Scientist: The target is a probable RNA 3'-terminal phosphate cyclase-like protein from Arabidopsis thaliana, with this sequence: MVMMKKMKGSQSFRQRLLLSTLSSTPISIDEIRADETIPGLRPHEVNLLRLLEIVTDDAVVDINETGTRLKYKPGTIVGGKNLVHSCSLSRSIGYYLEPLLLLGLFGKKPLSIRLKGITNDPRDASVDTFRSTTLNIIKRFGVPAEDLELKIEARGVAPNGGGEVLLTVPNIKTLSAVHWVEEGMVKKIRGTTFSTRVTSDFEHSMRFAARGIFNNLLPDVHIFQDHRAGAQAGKSPGYGISLAAETTTGCFISADTTVSCERPDETGELDVEKKERSPAEDTGVEVASWLLQEIEKGGVVDSTHQGLLFLLCALSEQDVSKVRVGTLSPYAVETLRNIKEFLGVKFAIKPDPLTGTVILKCTGSGLINLSRKLS

The starting binder is a 118-residue nanobody, numbered sequentially rather than by an antibody scheme: EVQLVESGGGLVQPGRSLTLSCAASGFTFSSYAYGWYRQAPGKQRELVAAISGDSTLYADSVKGRFTISRDNAKNSIYLQMNSLRPEDTALYYCARGRKYFVTYFDYWGQGTQVTVSS

In silico complex, binder last:
């Protein structure tokens, strides 16, 4: 019997739970924000534990009175259909999608779950980015394309959410190792603007500004509008833009952001007191510029998807994966550390000075879905 | 000052080979993508090949016959043209553009003539 892995602090909470569950490794986390004015787990962290109880059997969650200590014994990943989860509004649905996508692959049954909350928020990848980019990265590792889907049923932004997505994830036996080092060249840019409880003119402004930048770079640019009204518009006013570039070798590089038009924060009136008169144009320029910066960094994924890429490599069959990325983000470096700690997988990291990118190689842990129903 | 200077053009017989060179100066060479374009008399300029980092792209009409390459130490781009055909006759231009993009190049050389005839 493996002893409970002892850990401290609030960092990497989502990844620690994900890796604990995938590796069947019980964990004990102490000193969760113990020195802060409001100590312990945050609402979205507790909500993630509740989600794990929905998609697994026999998980044991023990939280002390102040929330500063968690003992977690992971259950068996089951998955299932007709599941519904109301996500905490302290973070977006994207916070929960990231672990769910990996957990669902290794479930006893295929996963079909409805997630309610905030679809678009700058703190997490948007549901648009998950649909356009994140799912395509996962499919590269041998996951059936037709069974891996995210449907946006309603949009919701901070503070009150009201959005809803339907996630479907196939259960698989194993992930394939990959040799993915060729970035290609950008062949097209696609995007989606959205607006909820504000004029759709914000979408036009964002689209016009972004196209102004891309029209000087390539001809194949198409940005779709997604104005939501009524029940599908959620409970708060907002707008945003998500952009993805597709390369000649099938890489996707993305950037997005969301603007909340209400001033719901705790800092009072000084937040967003600026002129909202032309923030949509600035938002379009900002996201287009961010996309170009991510492309210029090189690599087969953008910096925000590096962690997912490394998780997939480390979970894959016991064969060598080799991937090219741009400058490693702090989150990506933390991901590599957590992978080593839970899976025992070590990445060889070799800078490529001719291209300014980095090559990473590992032998996957060979995770096999033993829970998968054969009949 | 940004400069792209092509060389290596000439008259060659069908089936023979030719290597075009493009010397670049006035900017950081490794920060850009490069392409070879050609323009036959009375026709529009068309992309022949492009290179950015390790990635290359070729027009369908030249795949398997032409190879684009670069030498960062010499700030030069090359086009190796094998199995030349009369329809390859054109003025060949070297161009510079944004890294990872192969359209809308911002600087062009003066061109070097390639003529393929018996």
């Amino acid at each position: 019997m493996v002893m409970m892995k002892k850990m401290k602090g609030s960092q990497s909470f989502r990844q620690r739970l994900l890796l604990s569950t995938l590796s069947s490794t019980p964990i004990s986390i102490d000193e969760i924000r113990a020195d802060e004015t409001i100590p312990g787990l945050r609402p979205h962290e507790v909500n993630l534990l509740r989600l794990l109880e929905i998609v697994t059997d026999d998980a044991v969650v023990d939280i002390n009175e102040t929330g500063t200590r968690l003992k977690y014994k992971p259950g068996t990943i089951v998955g299932g259909k007709n599941l519904v989860h109301s996500c905490s509004l302290s973070r977006s649905i994207g916070y929960y999608l990231e672990p769910l996508l990996l957990l669902g692959l290794f479930g006893k049954k295929p996963l079909s779950i409805r997630l309610k909350g905030i679809t678009n928020d700058p703190r997490d990848a948007s549901v648009d980015t998950f649909r356009s980019t994140t799912l395509n990265i996962i499919k590269r590792f041998g996951v059936p394309a037709e069974d891996l889907e995210l449907k946006i049923e309603a949009r919701g932004v901070a503070p009150n959410g009201g959005g809803e997505v339907l996630l479907t994830v196939p259960n698989i036996k194993t992930l394939s190792a990959v040799h993915w080092v060729e970035e290609g060249m950008v062949k097209k840019i696609r995007g989606t603007t959205f607006s909820t409880r504000v004029t759709s003119d914000f979408e036009h402004s964002m689209r016009f500004a972004a196209r102004g930048i891309f029209n000087n770079l390539l001809p194949d640019v198409h940005i779709f509008q997604d104005h939501r009204a009524g029940a599908q518009a959620g409970k708060s006013p907002g707008y945003g833009i998500s952009l993805a570039a597709e390369t000649t070798t099938g890489c996707f590089i993305s950037a997005d952001t969301t603007v909340s038009c209400e001033r719901p924060d705790e800092t009072g009136e000084l937040d967003v007191e600026k002129k909202e008169r032309s923030p949509a144009e600035d938002t379009g320029v900002e996201v287009a510029s961010w996309l170009l910066q991510e492309i210029e960094k090189g690599g087969v994924v953008d910096s925000t998807h590096q962690g997912l890429l490394f998780l997939l490599c480390a979970l894959s069959e016991q064969d060598v994966s080799k991937v090219r990325v741009g400058t490693l983000s702090p989150y990506a470096v933390e991901t590599l550390r957590n992978i080593k700690e839970f899976l025992g997988v070590k990445f060889a990291i070799k800078p490529d000075p001719l291209t300014g990118t980095v090559i990473l190689k590992c032998t996957g842990s060979g995770l096999i879905n033993l829970s998968r129903k054969l009949s | 000052e940004v400069q792209l200077v092509e060389s290596g053009g000439g008259l060659v017989q069908p089936g023979r080979s030719l290597t075009l060179s493009c010397a670049a100066s006035g900017f950081t060479f490794s920060s850009y993508a490069y392409g070879w374009y050609r323009q036959a008399p009375g026709k529009q300029r068309e992309l022949v090949a492009a290179i950015s980092g390790d990635s290359t792209l070729y027009a369908d009409s030249v795949k398997g016959r032409f190879t684009i390459s670069r030498d960062n130490a010499k700030n030069s781009i090359y086009l190796q043209m094998n199995s030349l055909r009369p329809e390859d006759t054109a003025l060949y231009y070297c161009a510079r553009g944004r890294k990872y993009f192969v359209t809308y190049f911002d600087y062009w050389g003066q061109g070097t003539q390639v003529t393929v005839s018996s």

Where does it sit?

Colleague: Every structure and outcome here is computed, and none is measured. The modelled site includes a target loop from E182 to V186, the stretch from N215 to P219, and a helix bearing L292, I295 and E296. The binder's CDR2 loop lies against target M185, while its CDR3 reaches all three parts.

Scientist: The first step makes binder mutations D54→K, L57→I and T103→E. What happens?

Colleague: The prediction is probably a weaker binder, so the start remains the current lead. In CDR2, lysine at 54 trades a salt bridge with target R324 for contact with E182, and I57 still touches target M185. In CDR3, glutamate at 103 keeps target P219 but loses threonine's hydrogen bond to the L217 backbone. No single mutation can be blamed.

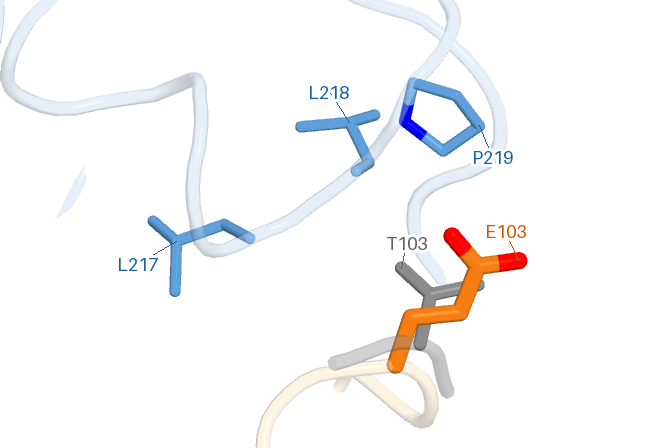
Binder T103→E near target L217, L218 and P219, with the old side chain gray, the new one orange and target residues blue. Each close-up shows one of several predicted models, with close polar atoms joined by dashes; the text goes by what most predictions agree on, which may be fewer bonds.

Scientist: What about Y104→W alone, in CDR3?

Colleague: It is expected to be a weaker binder and is dropped. Tyrosine lies along target N215 through P219, whereas tryptophan loses both ends of that stretch. The larger ring apparently fits this surface less well.

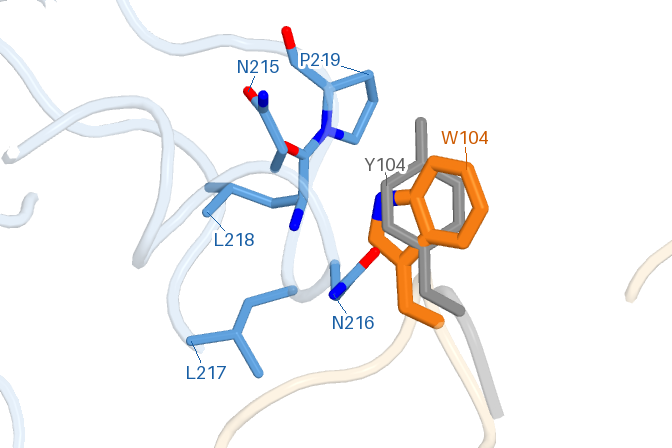
Binder Y104→W beside target N215 through P219.

Scientist: And A33→V, D54→G and Y107→S together?

Colleague: Predicted binding is about the same, so the current lead stays. V33 in CDR1 gains contact with target M185, while binder A50 and S55 lose theirs. Glycine gives up the salt bridge to target R324, and position 107 in CDR3 has no steady contact either way. Gains and losses may cancel.

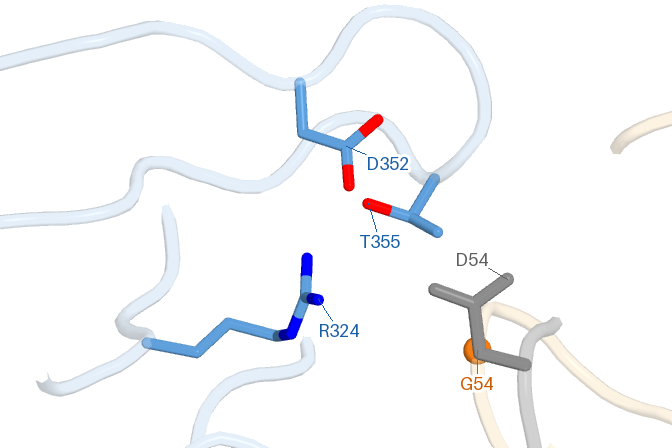
Binder D54→G with target R324, D352 and T355.

Scientist: Suppose S52→T is paired with D54→G.

Colleague: That is expected to be a stronger binder, and it becomes the current lead. Threonine in CDR2 touches target M185, as serine did. Glycine removes the salt bridge but also a negative charge close to target D352, which may relieve repulsion. Binder T103 gains contact with target L218 and loses its hydrogen bond to L217. Since D54→G also appears in the preceding neutral step, the credit stays with the pair.

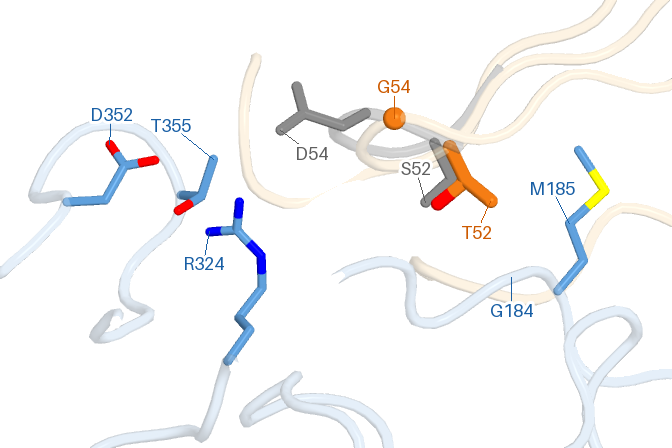
Binder S52→T and D54→G with target G184, M185, R324, D352 and T355.

Scientist: From there, how do L57→I, T103→P and Y107→S fare?

Colleague: A weaker binder is expected, and none is kept. I57 adds target T248 to its M185 contact, but proline loses threonine's contacts with target L218 and P219. Binder K99 also loses a hydrogen bond to the backbone of target T355, and S107 stays off the interface. Proline restricts the backbone and may distort CDR3, though this step doesn't isolate it.

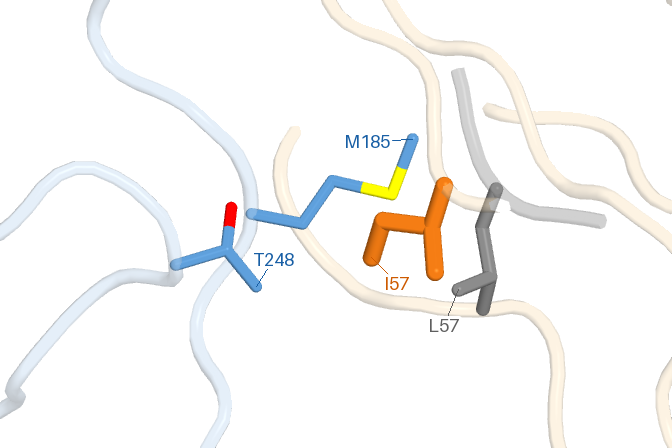
Binder L57→I with target M185 and T248.

Scientist: What comes of T52→S, S55→A and L57→I, all in CDR2?

Colleague: This variant is expected to bind more weakly, leaving the current lead in place. All three positions still touch target M185, but alanine lacks the hydroxyl through which S55 hydrogen-bonds to the backbone of target G184. That is a plausible cost, as is binder Y104 losing target P219.

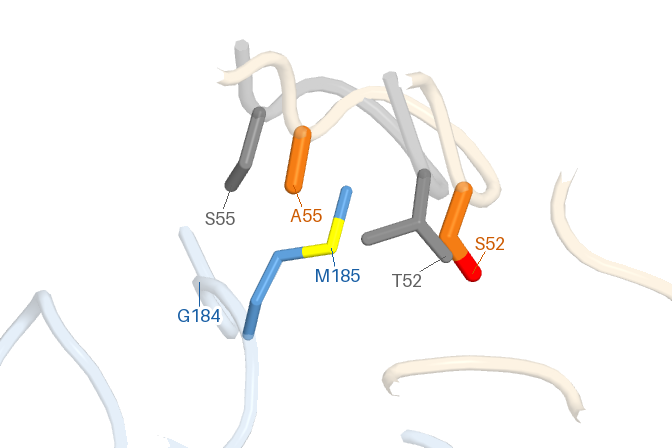
Binder S55→A and T52→S beside target G184 and M185.

Scientist: How about T52→S with T103→D and Y107→V?

Colleague: These give what is expected to be a stronger binder, which becomes the current lead and retains G54. S52 still meets target M185, D103 touches target L218 and P219 as threonine did, and V107 has no lasting contact. Binder R98 regains target L292, but so small a change hardly explains the result.

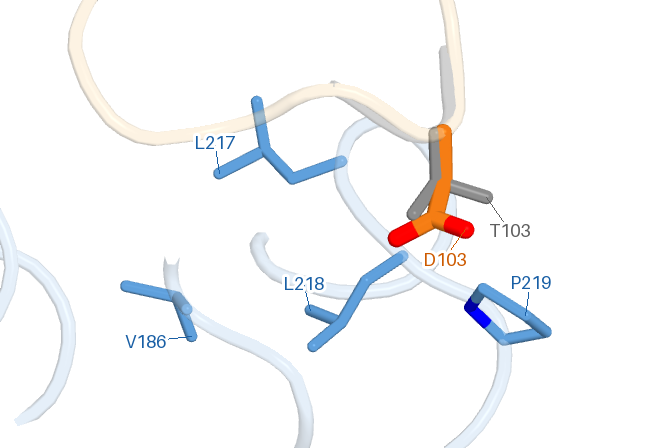
Binder T103→D with target V186, L217, L218 and P219.

Scientist: What do S30→V, I51→L and L57→V do?

Colleague: They are predicted to make a weaker binder and are set aside. V30 in CDR1 newly grazes target P353 through T355. In CDR2, position 51 still only brushes target M185, and 57 still rests against it. Binder N72 even gains a hydrogen bond to the backbone of target P353, so the contacts don't account for the decline.

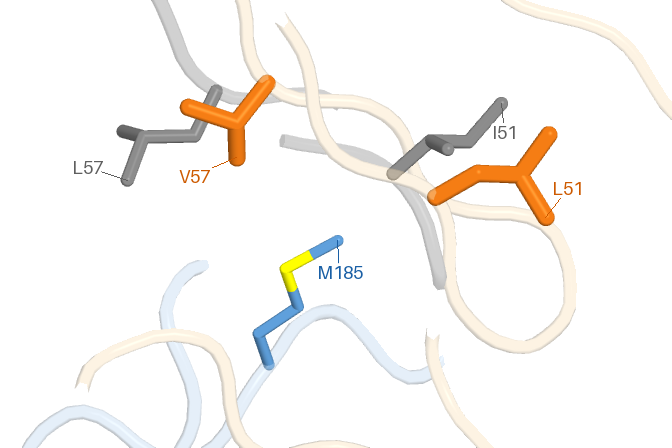
Binder L57→V and I51→L around target M185.

Scientist: And L57→V with D103→T and F105→M?

Colleague: Expected binding is essentially unchanged, and the current lead holds. V57 keeps target M185, while position 105 in CDR3 stays off the interface. T103 restores the hydrogen bond to target L217's backbone, and binder S55 gains hydrogen bonding to target E183, but binder K99 loses its bond to target T355. New hydrogen bonds need not bring a net gain.

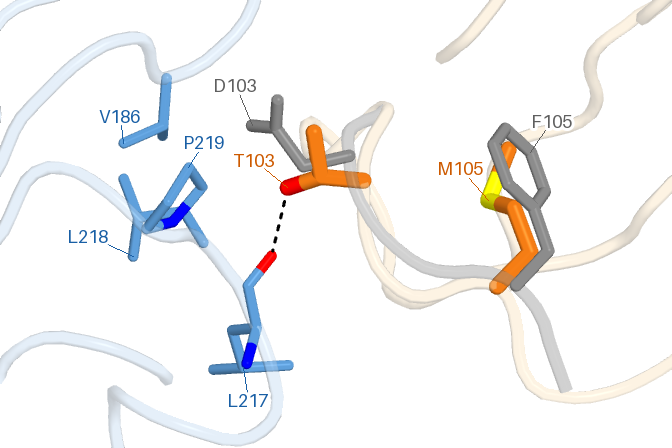
Binder D103→T and F105→M with target V186, L217, L218 and P219.

Scientist: What if the step is L57→I, D103→T and V107→Y?

Colleague: The expectation is a weaker binder, so it isn't carried forward. The contacts give no reason: 57 keeps target M185, 103 keeps target L218 and P219, and 107 has no steady partner. Every step with I57 so far leans the same way, hinting that branching near the backbone is unhelpful there, but other mutations always accompany it.

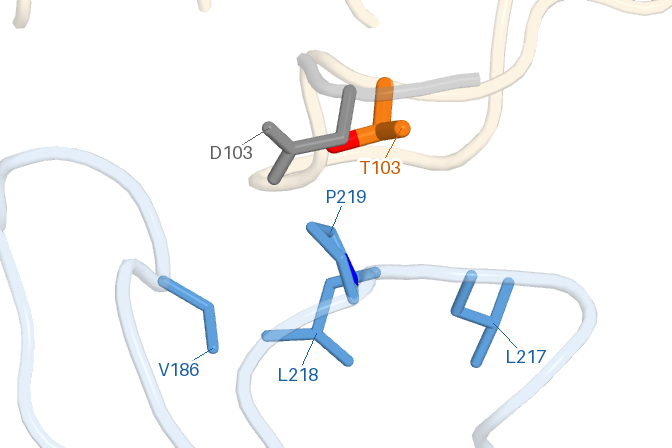
Binder D103→T near target V186, L217, L218 and P219.

Scientist: How does the design respond to Y34→M, L57→M and F105→M?

Colleague: It is expected to be a slightly stronger binder and takes over as the current lead. Neither 34 in CDR1 nor 105 makes steady target contact, before or after. M57 lies against target M185 as leucine did, and binder Y104 picks up target N215. Flexible methionine may settle better at 57, or the other two may adjust the loops indirectly.

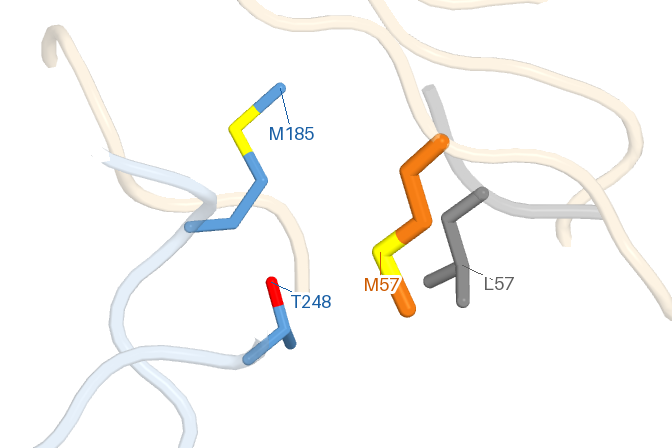
Binder L57→M with target M185 and T248.

Scientist: What about R96→K by itself?

Colleague: Predicted binding stays about level, and arginine is retained. This CDR3 position has no stable target contact with either residue, and both are positively charged, which probably explains the indifference.

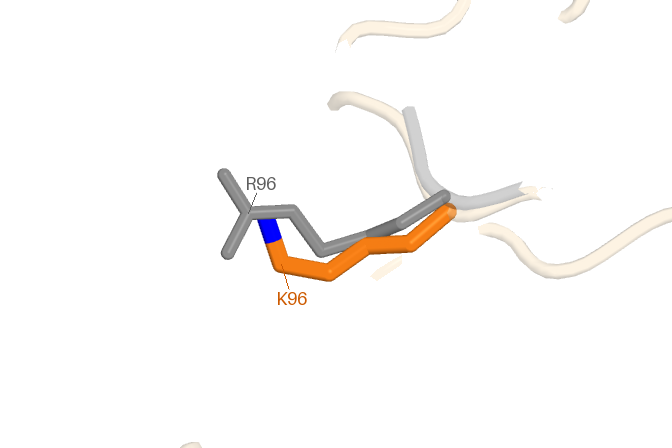
Binder R96→K, with no target residue close enough to draw.

Scientist: And Y100→L, also in CDR3?

Colleague: Leucine is expected to give a weaker binder, so tyrosine stays. The backbone hydrogen bond with target V186 survives, as does contact with E183 and I295. However, the hydrogen bond to target E183 goes, along with contact to E296 and G298. Tyrosine's reach and hydroxyl seem to matter, and a new backbone bond between binder Y104 and target L217 doesn't compensate.

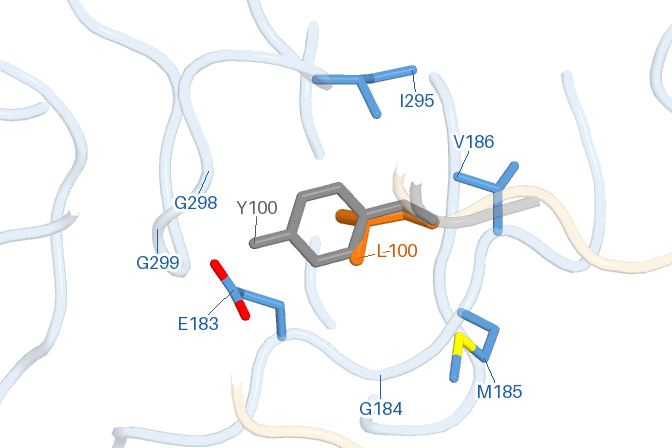
Binder Y100→L with target E183 through V186, I295, G298 and G299.

Scientist: What follows from F101→W with D103→I?

Colleague: That is expected to be a far weaker binder and is discarded. In the current lead, F101 nestles among hydrophobic target residues V186, L217, L218, L292 and I295, while D103 touches target L218 and P219. The variant can't be placed reliably, so its contacts are unknown. Tryptophan may be too bulky for that cluster, but isoleucine could also contribute.

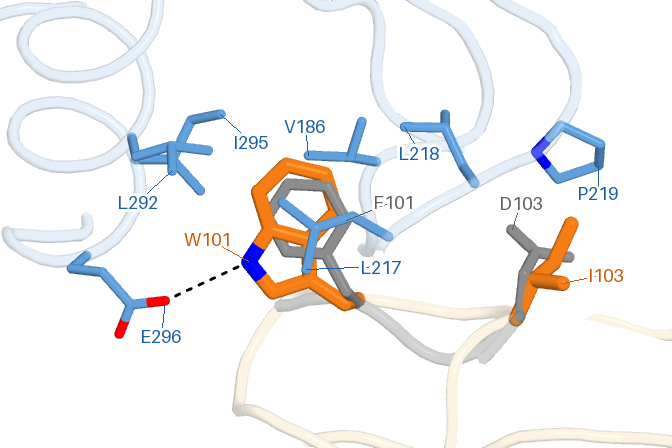
Binder F101→W and D103→I with target V186, L217 through P219, L292, I295 and E296.

Scientist: Which design comes out best overall?

Colleague: The one carrying Y34→M, D54→G, L57→M, T103→D, F105→M and Y107→V. It is expected to be a far stronger binder than the start, and its interface is confidently predicted. Its sequence is: EVQLVESGGGLVQPGRSLTLSCAASGFTFSSYAMGWYRQAPGKQRELVAAISGGSTMYADSVKGRFTISRDNAKNSIYLQMNSLRPEDTALYYCARGRKYFVDYMDVWGQGTQVTVSS

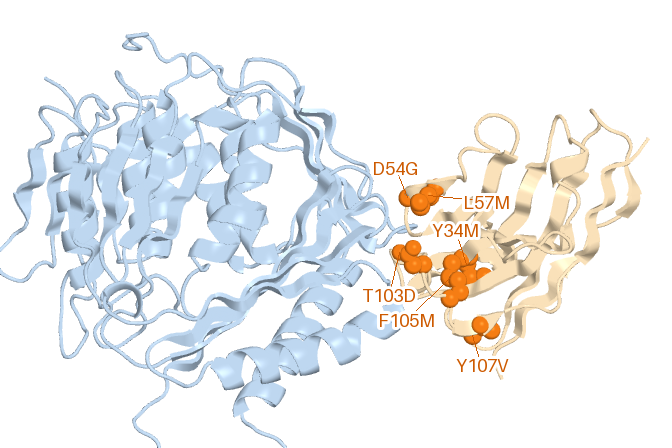
The whole final complex, with the target pale blue, the binder pale orange and side chains that differ from the start as orange spheres.

Scientist: So what does this target want from a binder?

Colleague: The predictions favor an aromatic core in CDR3: tyrosine at 100 to hydrogen-bond with target E183 and reach the helix, phenylalanine at 101 in the hydrophobic cluster, and tyrosine at 104 along target N215 through P219. They also favor surrounding target M185 with a small residue at 52, methionine or leucine at 57 and valine at 102, while serine at 55 bonds to target G184's backbone. Aspartate or threonine suits 103, and glycine serves at 54, where the salt bridge appears dispensable.

They argue directly against leucine at 100 and tryptophan at 104. Tryptophan at 101, proline or isoleucine at 103, alanine at 55 and isoleucine at 57 also look worth avoiding, though that evidence comes only from combined mutations.